Student: The target is the MobC family plasmid mobilization relaxosome protein from Gordonia: MSAKSSIIHVRVKDDERAAVDEIRDFYSAKDASAAIRHAIKLTHRYVKKQRAKGEVGNPVREEPRSRPVRSESARWASLLTQSTASINRVGNNANQIARRVNSGEVVELQEFVAELRELVAQIQAGVHEHLQS

The starting minibinder is: SEQLKQIKQLLEQMMMAMAFGKIAYALIEKLIARVGGDDEEEEEELEELLEEVEELIEQMEEIIEELEEAIEEMEEEQ

Predicted structure:
Amino acid sequence: MSAKSSIIHVRVKDDERAAVDEIRDFYSAKDASAAIRHAIKLTHRYVKKQRAKGEVGNPVREEPRSRPVRSESARWASLLTQSTASINRVGNNANQIARRVNSGEVVELQEFVAELRELVAQIQAGVHEHLQS
Amino acid sequence: SEQLKQIKQLLEQMMMAMAFGKIAYALIEKLIARVGGDDEEEEEELEELLEEVEELIEQMEEIIEELEEAIEEMEEEQ
Repeated sequence: MSAKSSIIHVRVKDDERAAVDEIRDFYSAKDASAAIRHAIKLTHRYVKKQRAKGEVGNPVREEPRSRPVRSESARWASLLTQSTASINRVGNNANQIARRVNSGEVVELQEFVAELRELVAQIQAGVHEHLQS
Repeated sequence: SEQLKQIKQLLEQMMMAMAFGKIAYALIEKLIARVGGDDEEEEEELEELLEEVEELIEQMEEIIEELEEAIEEMEEEQ
């Protein structure tokens, strides 16, 4: 149930129509309207990201500098062993999923994103523990 | 040093994770365009997943910066 809907009328030139067709083909969009909506979302995300950088949204917080690495070599080696296994697993899955999506197969990406999230969290926690001490 | 070498290897792994995140981002964008507004529930679910991946990419960028700073400081102390 959409509470807000509007139509924007835009006269497009021949080369702009061709560009929409190229965008549609690249993303396998169902029609030109879908391709245009997708392009709007991409550009909007880009604009929001650039505005946040240009405004320096949150000032860089200067934290007291500490020794950059507190750690014992064994702790870094353990983190590397764990992350290596995770990287290989995620990499193999990424290749398989990309082939399936590109062939038009129905694919759920939630599990892949969850694996990536776990990898990032694992590394982040280890880095914070070793660098903040 | 051994520690510096290990931190540099971790940086390489995080950069690989970043590449996988960008692949996920591109694939989700493709799926959103394929739905094309025909299924608002599916499109919204995909958009939420896209936002999650974007946040992961930003987190990875921050970790990369922390690792690069740590490497830089360790090299200055030598």

Tutor: All structures and binding effects here are computed estimates that only experiments could confirm.

Student: What happens with the binder swaps R34E and D38Y?

Tutor: They give a predicted loss. R34, in helix 1, hydrogen-bonds to the backbone of target V101, and loop residue D38 forms a salt bridge with target K30. Neither replacement holds a contact, and the pose moves. The starting design remains the template, our best so far.

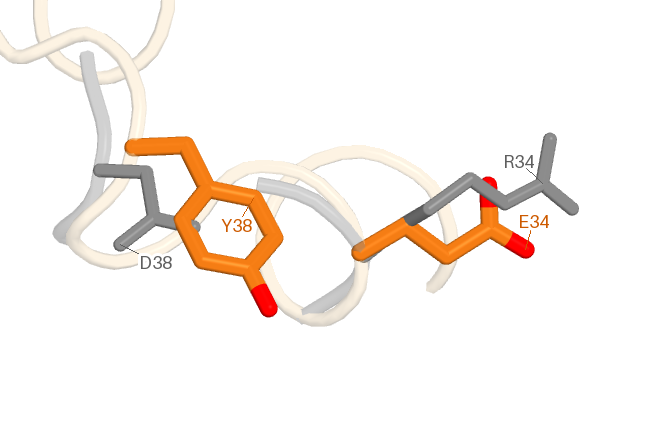
R34E and D38Y, with the old binder overlaid on the new pose, old side chains gray and new ones orange; target residues, blue elsewhere, are too distant to draw. In every panel, a dashed line is a polar contact in that particular model; the discussion ignores those that don't recur across predictions.

Student: How about L27F, E29D and R34Y, all in helix 1?

Tutor: A large predicted loss. In the template, L27 rests against target I97, A98 and V101, and E29 against target H38. The variant has no reliable placement, so its contacts can't tell us why.

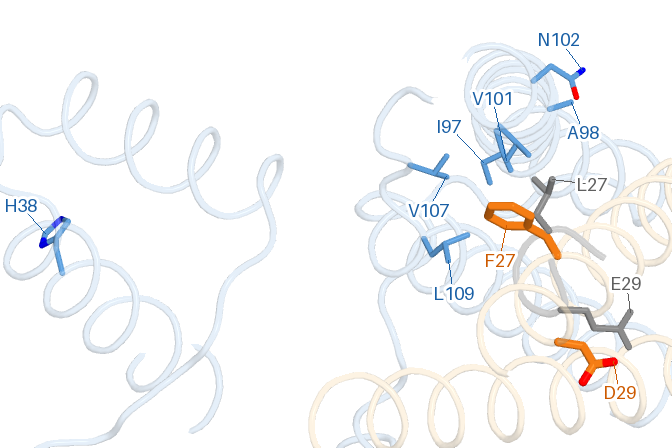
L27F and E29D with target residues including H38, I97, A98 and V101.

Student: And Q9E and F20M in helix 1, with L49M in helix 2?

Tutor: That step is a predicted loss. Position 9 still meets target L80, position 20 target I87, V90 and G91, and position 49 target L109, Q110 and V113. These unchanged contacts leave it unexplained.

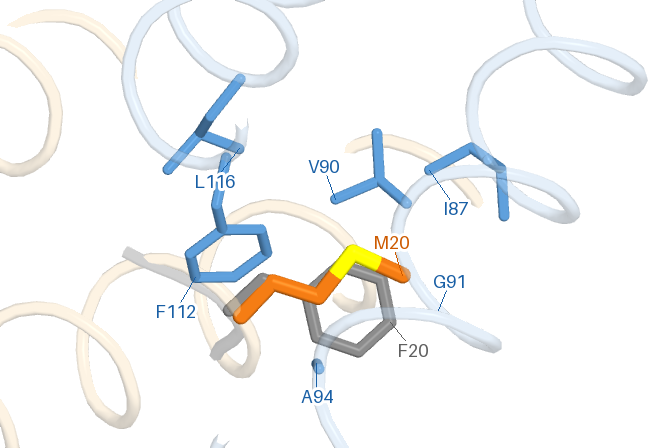
F20M near target I87, V90 and G91.

Student: What does L27F do alone?

Tutor: It causes a large predicted loss. The ring reaches target I97 and A98 but misses V101, and the binder shifts. The site probably suits leucine's shape better than a bulky, flat ring.

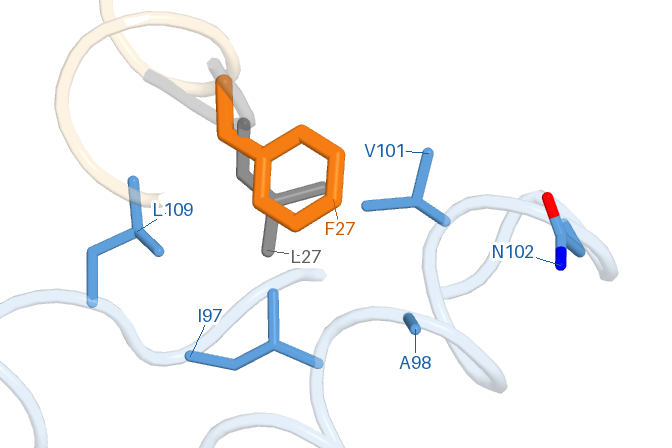
L27F beside target I97, A98 and V101.

Student: What about Q6L, early in helix 1?

Tutor: Predicted binding is essentially unchanged, so the template stays. Q6 hydrogen-bonds to target S73 and leans on W76 and L80. Leucine lies against target S73, W76 and A77, perhaps making up in packing what it loses in hydrogen bonds.

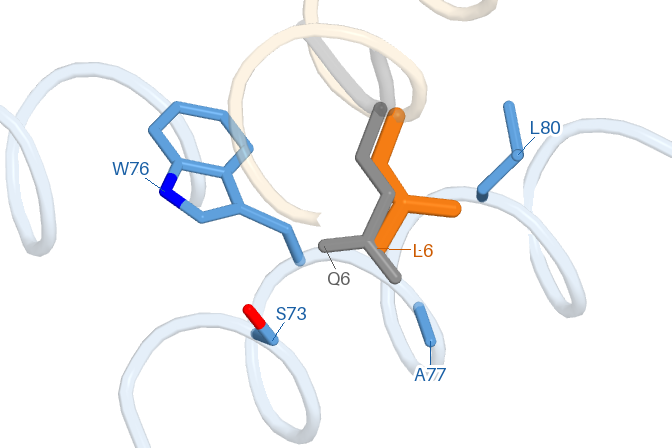
Q6L with target S73, W76, A77 and L80.

Student: Next, A24D in helix 1 and E77K at the end of helix 2?

Tutor: The predicted loss is large, and no dependable pose emerges. In the template, A24 sits against target F112, while E77 has no lasting contact. Burying a charge beside that ring could be costly, but the swaps aren't separated.

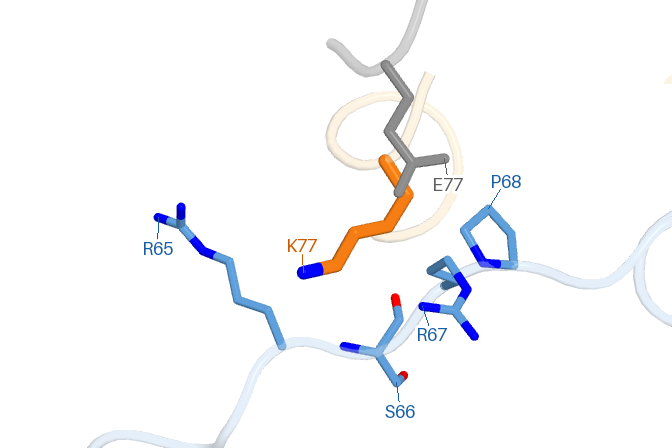
E77K near target R65, S66, R67 and P68.

Student: A24M, E29N and L56Q?

Tutor: Together they bring a large predicted loss. M24 reaches target I97 as well as F112, N29 lets go of target H38, and Q56, in helix 2, keeps target L116 and R117 but drops V120. The pose changes, possibly from crowding at 24 or polarity at 56.

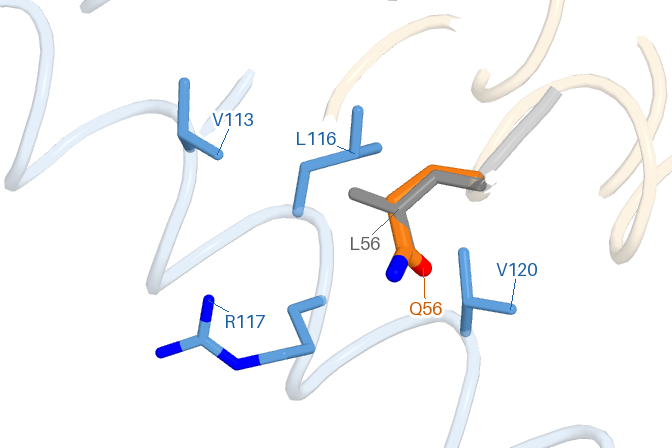
L56Q among target V113, L116, R117 and V120.

Student: And A24Q by itself?

Tutor: A large predicted loss. Glutamine adds target I97 to the F112 contact, while binder Q6 loses its hydrogen bonds to target S73. Every replacement tried at 24 is bigger than alanine, which suggests that space there is tight.

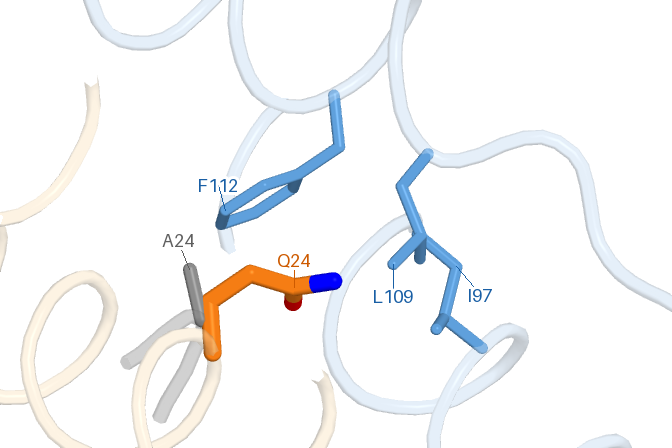
A24Q with target I97, L109 and F112.

Student: What comes of A70I, late in helix 2?

Tutor: A predicted gain, making this the template. Alanine touches only target L131, whereas isoleucine also reaches H130, and binder E66 now meets target V127. The larger hydrophobic group seems to fill spare room, although binder Q6's hydrogen bonds to target S73 disappear.

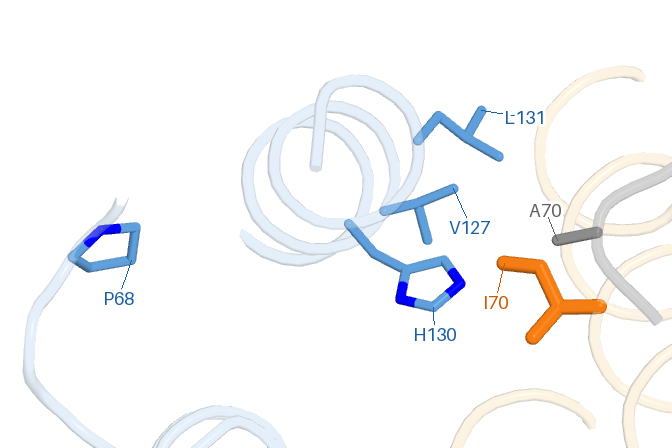
A70I near target V127, H130 and L131.

Student: How do F20D, L31V and M60W fare?

Tutor: They produce a large predicted loss. Of F20's target partners I87, V90, G91 and A94, aspartate keeps only A94. V31, in helix 1, hardly reaches target V101, while W60, in helix 2, spreads from target V120 to L119 and I123. Charge on a nonpolar patch is one plausible cause, and added bulk is another.

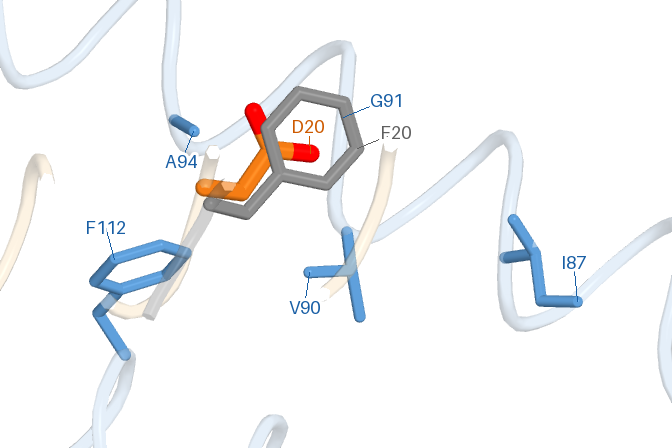
F20D with target I87, V90, G91 and A94.

Student: G21D, in the middle of helix 1?

Tutor: That's a predicted loss. Glycine only grazes target L116, while aspartate presses against it. A leucine offers a carboxylate no polar partner, and there may be little room.

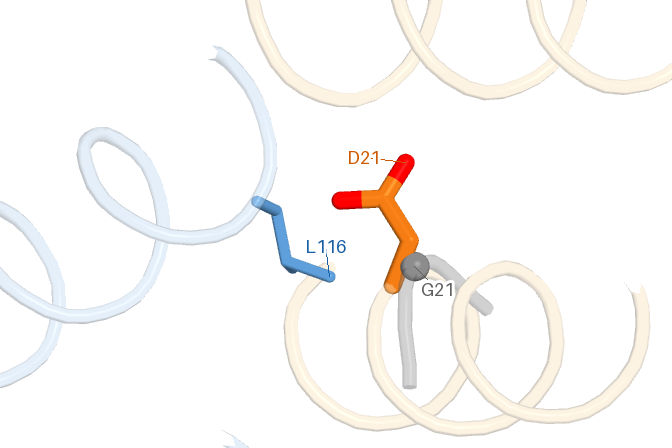
G21D beside target L116.

Student: What about Y25H, L27P and E29P?

Tutor: The result is a large predicted loss. H25 meets target S28, where tyrosine brushed L42. P27 gives up target I97 and A98 and scarcely touches V101, and P29 leaves target Y27, H38 and L42. Proline lacks the backbone NH that helices use, so distortion of helix 1 may explain the shifted pose.

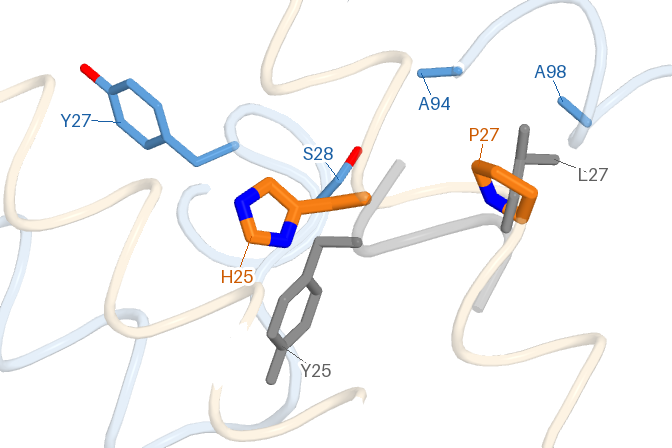
L27P and Y25H with target Y27, S28, A94 and A98, the old binder overlaid on the new pose.

Student: And G21A with I28M?

Tutor: This pair shows a predicted loss. A21 skims target F112 and L116, and M28, also in helix 1, keeps isoleucine's contact with target L109. Binder L31 and V53 lose target V101 and V113 respectively, hinting at disturbed packing nearby.

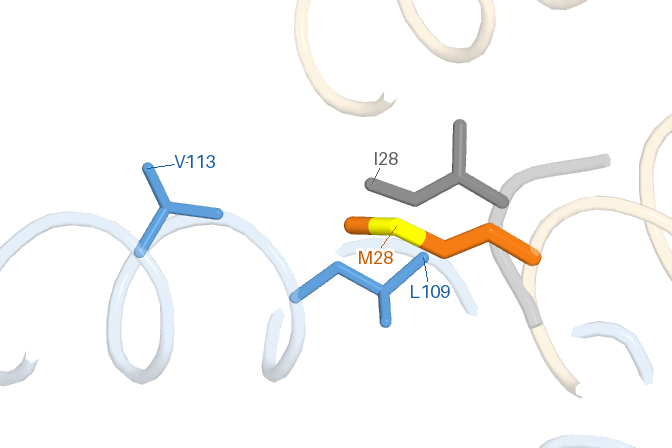
I28M near target L109 and V113.

Student: I7H, F20L and E40A?

Tutor: A predicted loss. H7, in helix 1, still lies on target W76, but is more polar than isoleucine. L20 keeps target V90 and G91 and gives up I87 and A94. Position 40, in helix 2, has no steady contact either way. No single swap can be blamed.

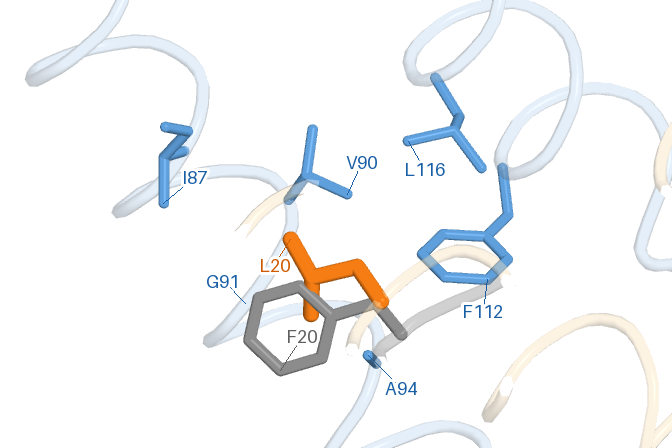
F20L with target I87, V90, G91 and A94.

Student: What does L56K do?

Tutor: It leads to a large predicted loss. Leucine nestles against target L116, R117 and V120, and lysine retains only R117. Trading hydrophobic packing for a positive charge beside an arginine is the likely cost.

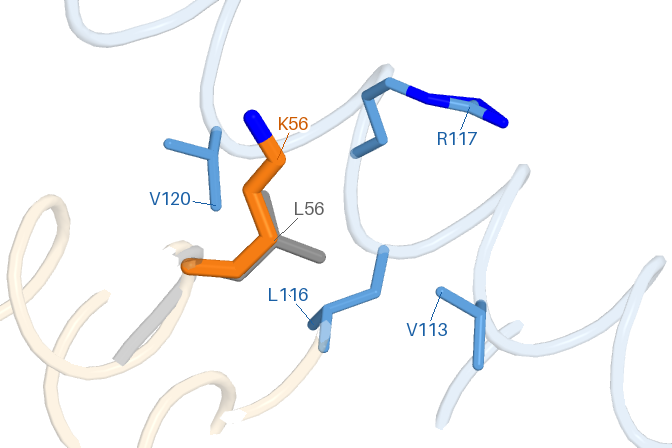
L56K with target L116, R117 and V120.

Student: How about Q6L with Q13N, both in helix 1?

Tutor: They yield a predicted gain and become part of the template. L6 keeps target W76 and A77 but not L80. The shorter N13 preserves glutamine's hydrogen bonds to target S83 and T84 and its contact with I87. Q6L was neutral earlier, but that template still had Q6 bonded to target S73, so we can't simply credit Q13N.

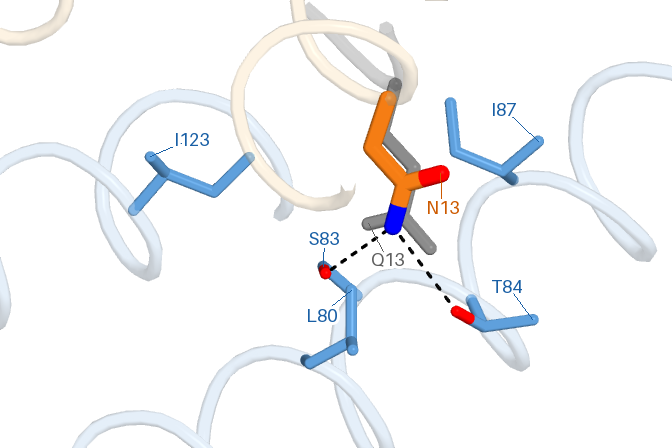
Q13N near target S83, T84 and I87.

Student: M60I, L67I and I70S, along helix 2?

Tutor: Here we get a predicted loss. Positions 60 and 67 stay on target V120 and V127, respectively, but S70 loses target H130 and hardly meets L131. That fits a preference for hydrophobic bulk at 70, though the swap isn't isolated.

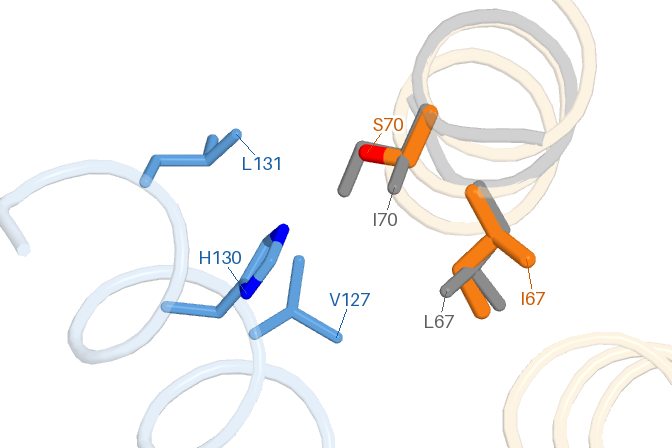
I70S and L67I with target V127, H130 and L131, the old binder overlaid on the new pose.

Student: And Q9L with L27I?

Tutor: The outcome is a predicted loss. Position 9 remains on target L80. I27 keeps target I97 but exchanges A98 and V101 for L109. Isoleucine branches closer to the backbone than leucine, which may fit this site less well.

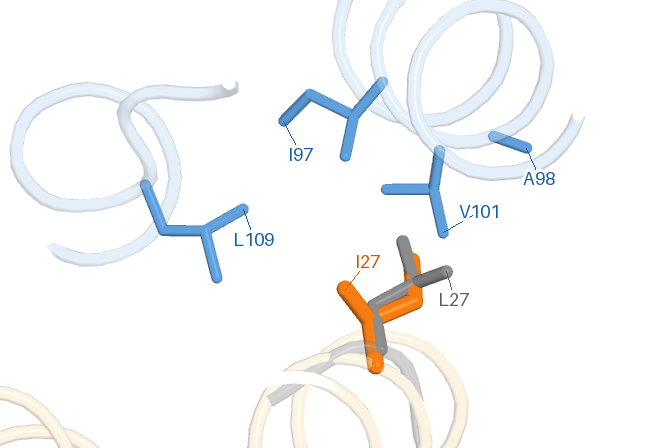
L27I among target I97, A98, V101 and L109.

Student: What about F20L, E42K and L67I?

Tutor: A predicted gain, and all three are kept. L20 holds target V90 and G91 without I87, and I67 stays on target V127. In helix 2, E42 had no stable partner, but K42 forms a salt bridge with target E108. Since F20L and L67I each appeared in a losing step, that charge pairing is an appealing explanation, though it isn't tested alone.

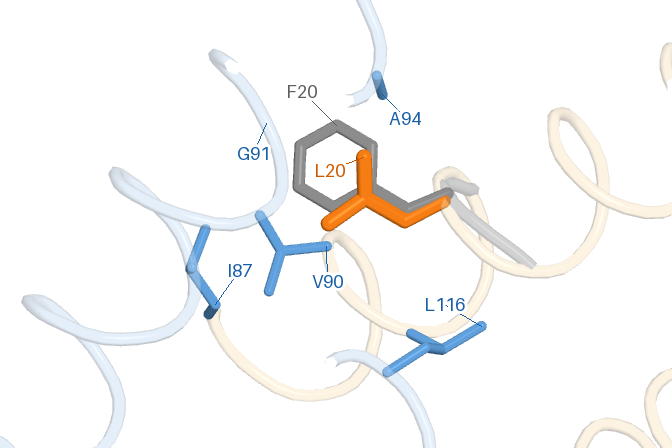
F20L near target I87, V90 and G91, the old binder overlaid on the new pose.

Student: Which design is best overall?

Tutor: This latest template, with Q6L, Q13N, F20L, E42K, L67I and A70I. It shows a large predicted gain over the start and has a confidently modelled interface: SEQLKLIKQLLENMMMAMALGKIAYALIEKLIARVGGDDEEKEEELEELLEEVEELIEQMEEIIEEIEEIIEEMEEEQ

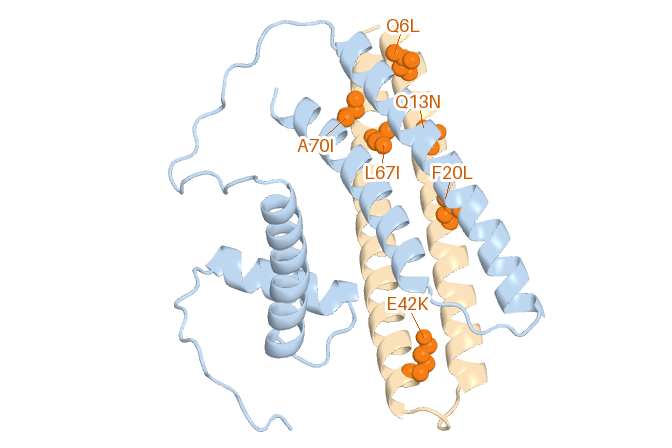
The final complex, with the target pale blue, the binder pale orange and the changed side chains as orange spheres.

Student: So what does this target want from a binder?

Tutor: The predictions favor two helices presenting a long hydrophobic face. On helix 1, that means aliphatic residues at 6, 7 and 10 around target W76, leucine or phenylalanine at 20 by target V90, a small alanine at 24 against target F112, and leucine at 27 by target A98 and V101. On helix 2, they favor leucine at 56 against target L116 and V120, and isoleucine at 70 against target H130 and L131.

Polar groups appear useful where they have partners: an amide at 13 for target S83 and T84, arginine at 34 for the backbone of target V101, and possibly lysine at 42 for target E108. The predictions argue against enlarging positions 21 or 24, a ring at 27, prolines within helix 1, and charges on the hydrophobic face.